Designing a minibinder against a GntR-type HTH protein from Desulfobacterales

The target, an HTH gntR-type domain-containing protein: MELSLPKTLSDQISEYIVDKIVRMELEPGERILEQRIADELGVSRAPVREALRNVARTGLVEMVPRCGAHVRRITQKSIEGLCDVFILLFGHVVRR

The starting binder, 78 residues long: NKKKKKEKRDELAELAKEALQQGEFQLARIIESLASSGGSPEEVEYYLAVAAAEFVGSILIAFILVFILQQLEEEEEE

Backbone model:
Amino acid sequence: MELSLPKTLSDQISEYIVDKIVRMELEPGERILEQRIADELGVSRAPVREALRNVARTGLVEMVPRCGAHVRRITQKSIEGLCDVFILLFGHVVRR
Amino acid sequence: NKKKKKEKRDELAELAKEALQQGEFQLARIIESLASSGGSPEEVEYYLAVAAAEFVGSILIAFILVFILQQLEEEEEE
């Protein structure tokens, strides 16, 4: 029997960050400051850092060495790249 | 009018959030598949490929929606 788990604190913070990005409250290219997010939500920095890593897995946030996290600007090139990857994966699946 | 434009942007924003949530679900499936050791190598590879394709597809949809939202915001600022 599988039990549904409640959302973690980092999941809730991830949703907050994503909402800010899609509504342009965090603008493309903008640096995301962990301490500012932590202060706004009344939480420590650790779950914010985890949330940023989670959002980065989708590509909406870029973790840049020595520069931290920033909102990725989505370009036509970004979309073309994902299309290429999707076509390769889909082609692999259907050839089996 | 301004209310209709805001409603359209809100709809696109919600669709983008839904696509990203679907992507997170597919990522969890990929992780679960990698943790599984019960199937043959060919079965594991196949399920992984399907999960990866679904993940990339969901992220692609989300990127298209965010791109549109970014273009709409830039047009209004000009």

The binder uses two helices. Helix 1 meets target D19, V22, R23, R57, T58 and L60. Helix 2 follows a largely hydrophobic stretch from target V93, L89 and F86 through L82, I79 and I74, ending near M24, E27 and R73. All structures and outcomes here are computed, and none has been checked by experiment. Substitutions are always in the binder, and each mutant is built on and compared with the current lead, initially the starting sequence.

1. E24Q is expected to make no real difference. The glutamate only grazes target T58, while the neutral glutamine settles against it. Binder Q70, however, loses its hydrogen bond to the target I74 backbone. The substitution is not kept.

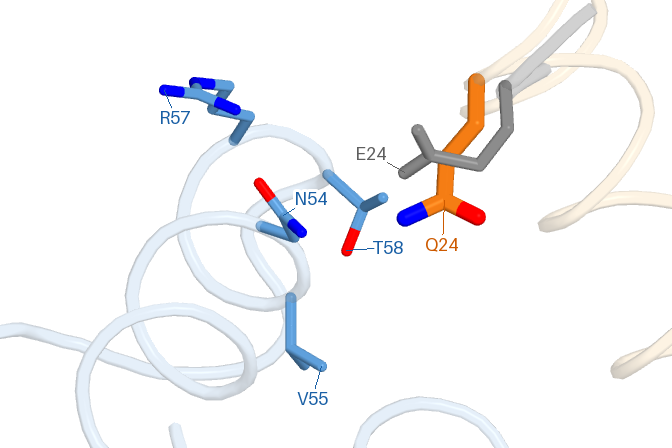
E24Q beside target N54, V55, R57 and T58, with the old side chain gray, the new one orange and target residues blue. Dashes in these pictures mark polar contacts in a single prediction; the description keeps to bonds found in a majority of the models.

2. With L27Q/V50R/A52M, predicted binding stays about level. Q27 and R50 largely give up their predecessors' packing on target R57 and V93, while M52 rests on target L89 as alanine did. These contacts seem to have some slack, but the current lead stays.

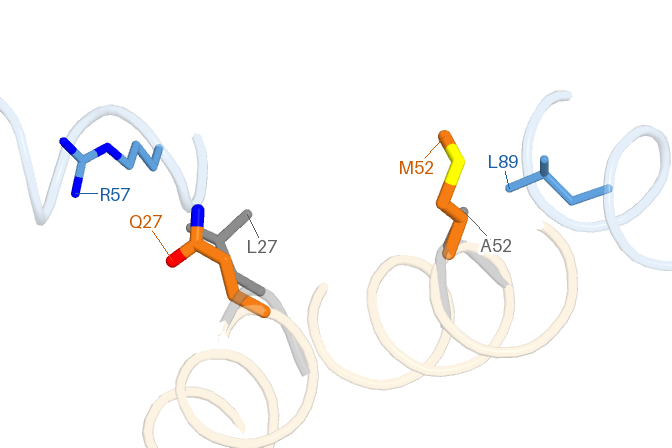
A52M and L27Q with target R57 and L89.

3. A13P/E24D/E74D is expected to hurt, and no reliable pose emerges. In the current lead, A13 sits against target V22 and R23, E24 brushes target T58, and E74 pairs with target R73. Proline tends to disrupt helices, making it a suspect, though nothing isolates it here.

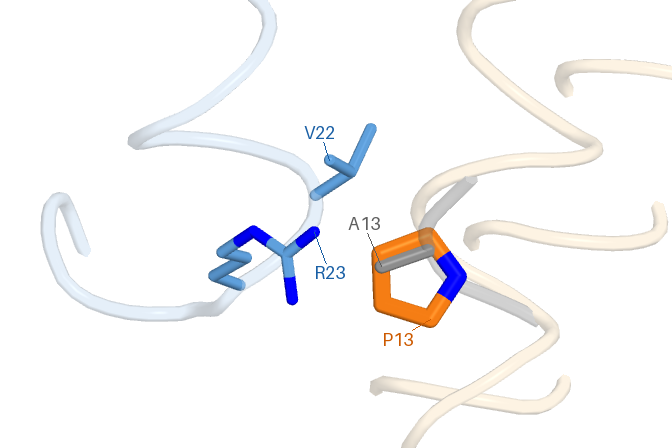
A13P with target V22 and R23.

4. I59V should hurt. The shorter valine keeps the contact with target T58 and adds target L82, but binder L27 comes off target R57 and binder Q70 loses its backbone hydrogen bond to target I74. Trimming this central side chain may change how the whole binder sits.

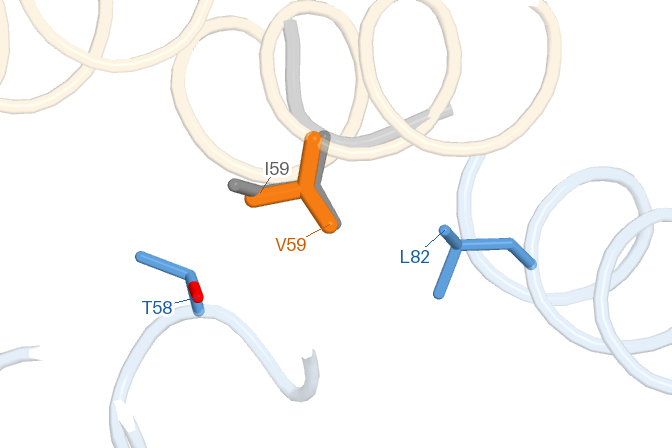
I59V with target T58 and L82.

5. L69W is expected to hurt badly. Leucine lies against target V22, whereas with tryptophan the binder cannot be placed with confidence. The likely reading is that this spot has no room for an indole ring.

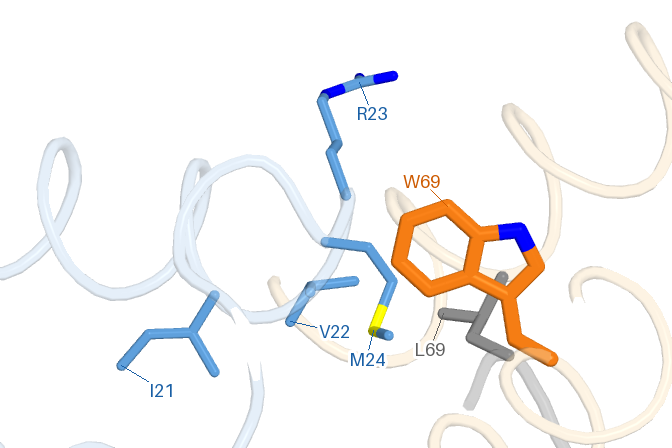
L69W with target I21, V22, R23 and M24.

6. E42I/A49I/V66M is predicted to hurt. I42 loses a faint contact with target R96, I49 now leans on target H92 and V93, and M66 reaches beyond target I74 to I21, V22 and L60. Meanwhile binder L20 leaves target T58 and binder F63 leaves target S78. The added bulk may displace existing packing, though the blame cannot be divided.

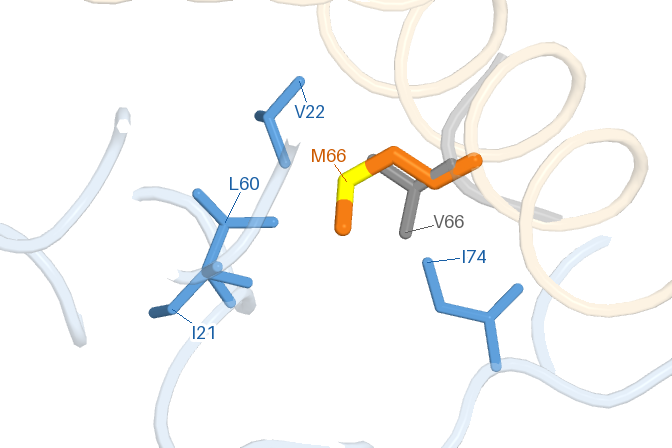
V66M with target I21, V22, L60 and I74.

7. Expect E73L to hurt. Leucine rests on target M24 just as glutamate did, and the distant contact between binder L27 and target R57 disappears. Extra hydrophobicity apparently buys nothing here, but the local contacts don't explain the loss.

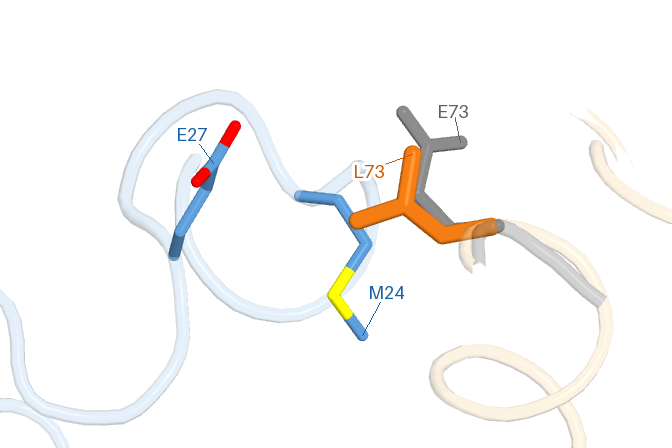
E73L with target M24 and E27.

8. F63H is expected to help. Phenylalanine lies against target G59, I74, S78 and L82. Histidine keeps all but S78 and adds a hydrogen bond to the target T58 backbone, so a ring that also satisfies a polar group probably suits this pocket better. Binder L20 picks up target V18 and binder I59 picks up target L82, although binder Y46 leaves target R96. This becomes the current lead.

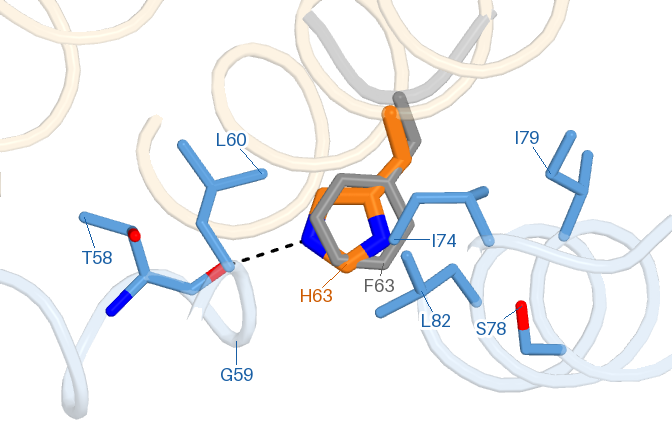
F63H with target T58, G59, L60, I74, S78, I79 and L82.

9. K17V/G57L/E74A should hurt a great deal. V17 loses the lysine's salt bridge to target D19 and its packing on V22, merely grazing V18. A74 loses the bridge to target R73. L57 makes firmer contact with target F86, but binder L20 and L27 slip off target L60 and R57, respectively. The missing charge pairs are a plausible cause, though neither is tested alone.

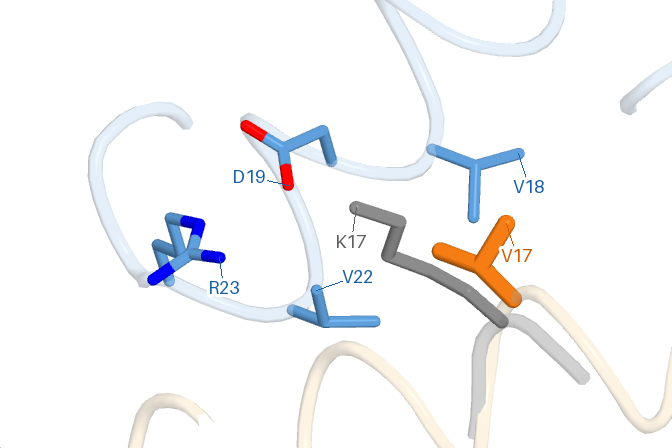
K17V with target V18, D19, V22 and R23.

10. I64M is expected to hurt. Both side chains contact target I79, and the only other change is that binder L20 loses target V18. The contacts say little about why, though the stiffer, branched isoleucine may fit better than flexible methionine.

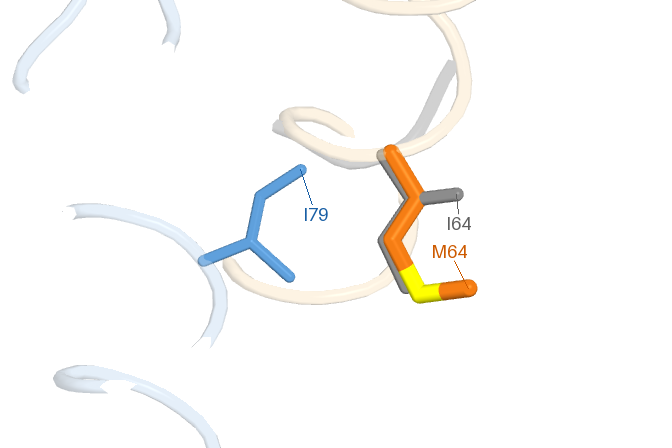
I64M with target I79.

11. A13S/L20M/F55L is predicted to hurt severely, leaving no trustworthy pose. The residues replaced are A13 against target V22 and R23, L20 against target V18, T58 and L60, and F55 at the fringe of target R57. The swaps look mild, and which matters most is unresolved.

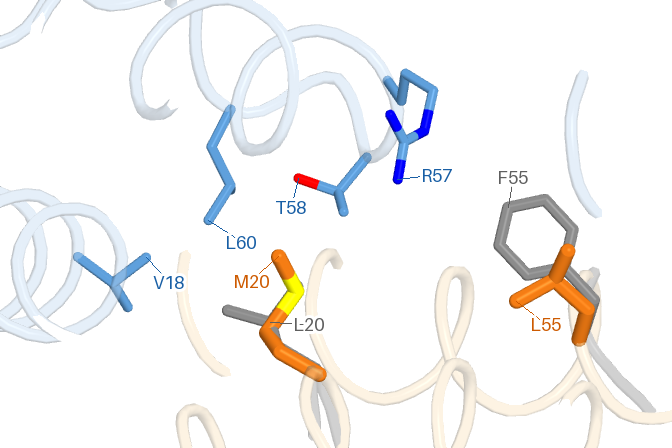
L20M and F55L with target V18, R57, T58 and L60.

12. Q21K/E73H/E74D should help. K21, like the glutamine, only skims target E15. H73 keeps target M24 and now touches and hydrogen bonds to target E27, while D74 preserves the salt bridge to target R73. Binder Q70 gains a hydrogen bond to the target R72 backbone, and binder Y46 returns to target R96. Replacing an acid near E27 with a hydrogen-bond donor is an appealing explanation, but the credit belongs to the set. All three are carried into the current lead.

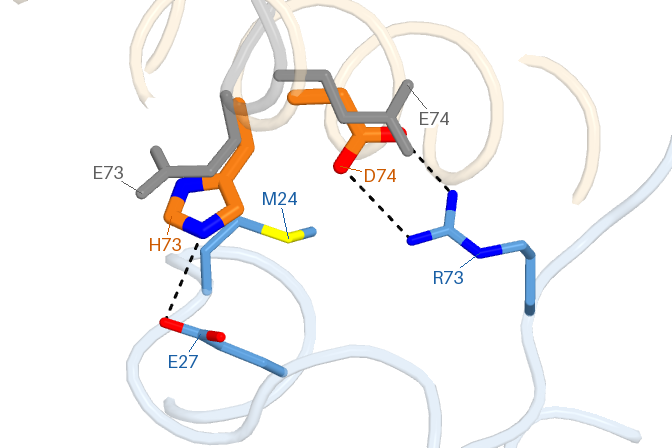
E73H and E74D with target M24, E27 and R73.

13. A53L leaves predicted binding essentially unchanged. Alanine contacts target L89, and leucine extends to F86 and F90 as well, while binder H73 stops packing against target E27. There seems to be room for a larger side chain without any reward, and it is not kept.

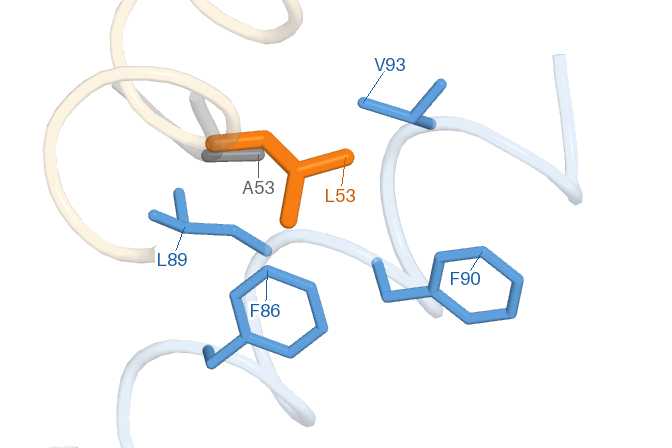
A53L with target F86, L89, F90 and V93.

14. F55W is expected to hurt. Phenylalanine only brushes target R57, and tryptophan finds no stable partner on the target. So small a contact change hardly explains the result, and the larger ring may instead disturb the binder's own packing.

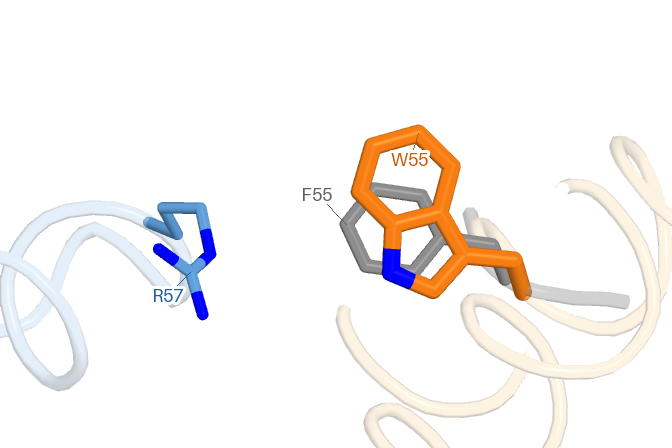
F55W with target R57.

15. A13Y looks set to hurt badly. Tyrosine still contacts target V22 and R23, and binder Q70 gains packing on target I74. But binder E14 loses its salt bridge to target R23 and moves away from D19, and the backbone hydrogen bond between binder E42 and target R96 goes. The ring probably wedges helix 1 outward. Since the proline and serine mutants also fared poorly, the fit may be specific to alanine.

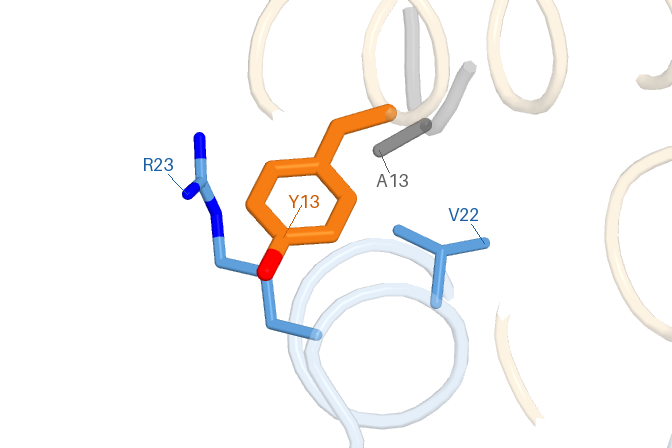
A13Y with target V22 and R23.

16. E18S/L65A/E77N is expected to be roughly neutral. Positions 18 and 65 have no lasting target contact before or after, and N77 removes an acid from near target E27. Binder K21 gains a salt bridge to target E15, while binder A13 and A53 lose target R23 and L89, respectively. These shifts may cancel, and the current lead is unchanged.

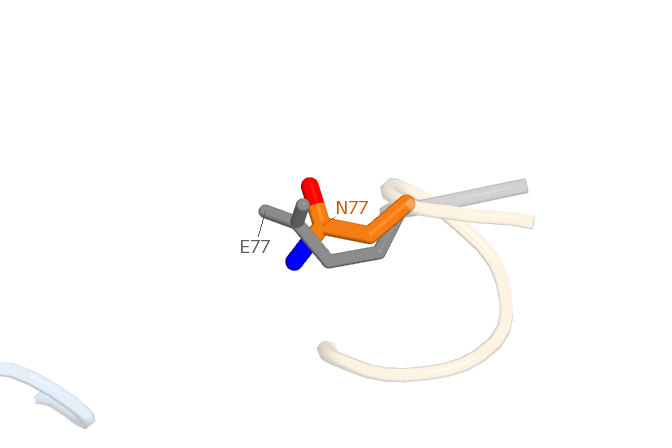
E77N, with no target residue near enough to be drawn.

17. L20Q/A52G/D74E is predicted to hurt sharply. Q20 keeps the leucine's contacts with target T58 and L60, adds V18 and hydrogen bonds to T58. G52 nearly loses target L89, and E74 still bridges to target R73. Binder E45 loses its polar links to target H92 and R96, and binder I59 leaves target L82. Burying an amide or loosening helix 2 with glycine could each be responsible.

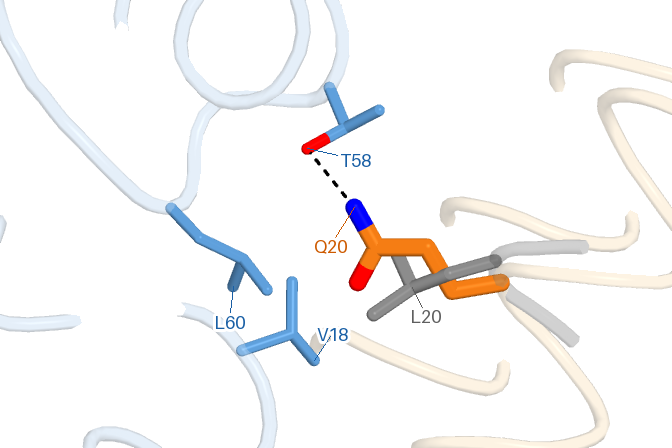
L20Q with target V18, T58 and L60.

18. F67S/Q70W/D74E is expected to hurt. S67 gives up nearly all the phenylalanine's packing on target I74, T75 and I79. W70 spreads over target I21, M24, P28, V71 and I74, trading the glutamine's hydrogen bonds to the R72 and I74 backbone for one to the I21 backbone. E74 touches target M24 instead of pairing with R73, and binder A13 lifts off target V22 and R23. The new packing apparently cannot cover these combined losses.

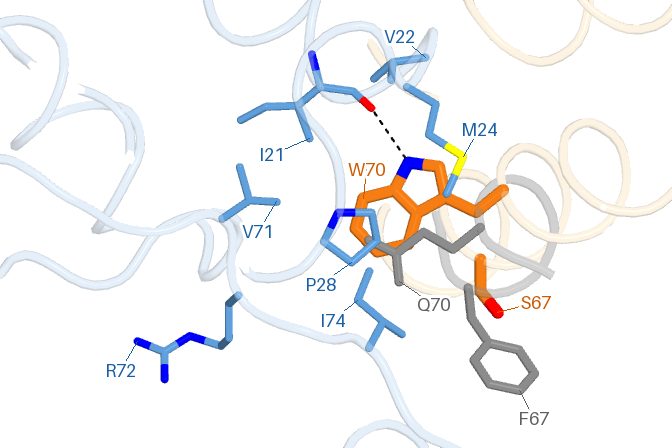
Q70W and F67S with target I21, V22, M24, P28, V71, R72 and I74.

The best design overall is mutant 12, which carries Q21K/F63H/E73H/E74D. It is predicted to bind far better than the start, with a confidently modelled interface.

Its sequence: NKKKKKEKRDELAELAKEALKQGEFQLARIIESLASSGGSPEEVEYYLAVAAAEFVGSILIAHILVFILQQLHDEEEE

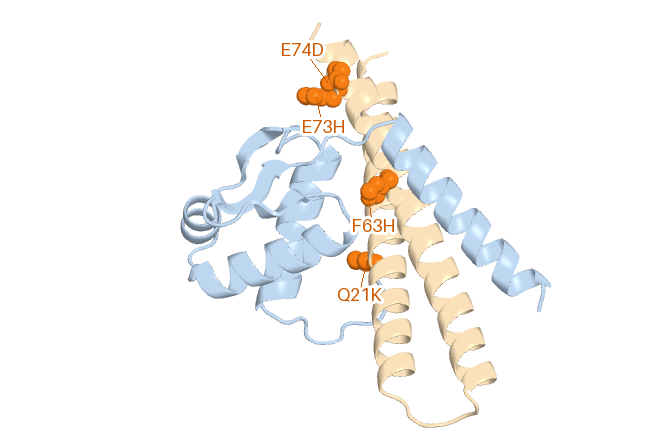
The final complex, with the target pale blue, the binder pale orange and side chains that differ from the start as orange spheres.

So what does this target want? The predictions favor a hydrophobic face on helix 2, with binder V56, I59, L60, I64, V66 and F67 covering target L89, F86, L82, I79 and I74, and binder L69 on target V22. Within that face they favor polar groups that reach the target backbone: H63 to target T58, the only gain traced to a single substitution, and Q70 to target R72 and I74.

On helix 1, the favored pattern is a small A13 against target V22 and R23, with L20 on target T58 and L60. Around the edges it is complementary chemistry: binder D10 and E14 for target R23, K17 for target D19, E45 for target R96, a donor such as H73 for target E27, and an acid at 74 for target R73. Support for these edge positions and L20 comes from modelled contacts and combined mutants, so it is less certain.

The predictions argue most strongly against large aromatics at binder positions 13 and 69, and also against I59V, I64M, F55W and E73L. Extra contact alone is a poor guide, since larger side chains often touch more of the target while established contacts elsewhere fall away.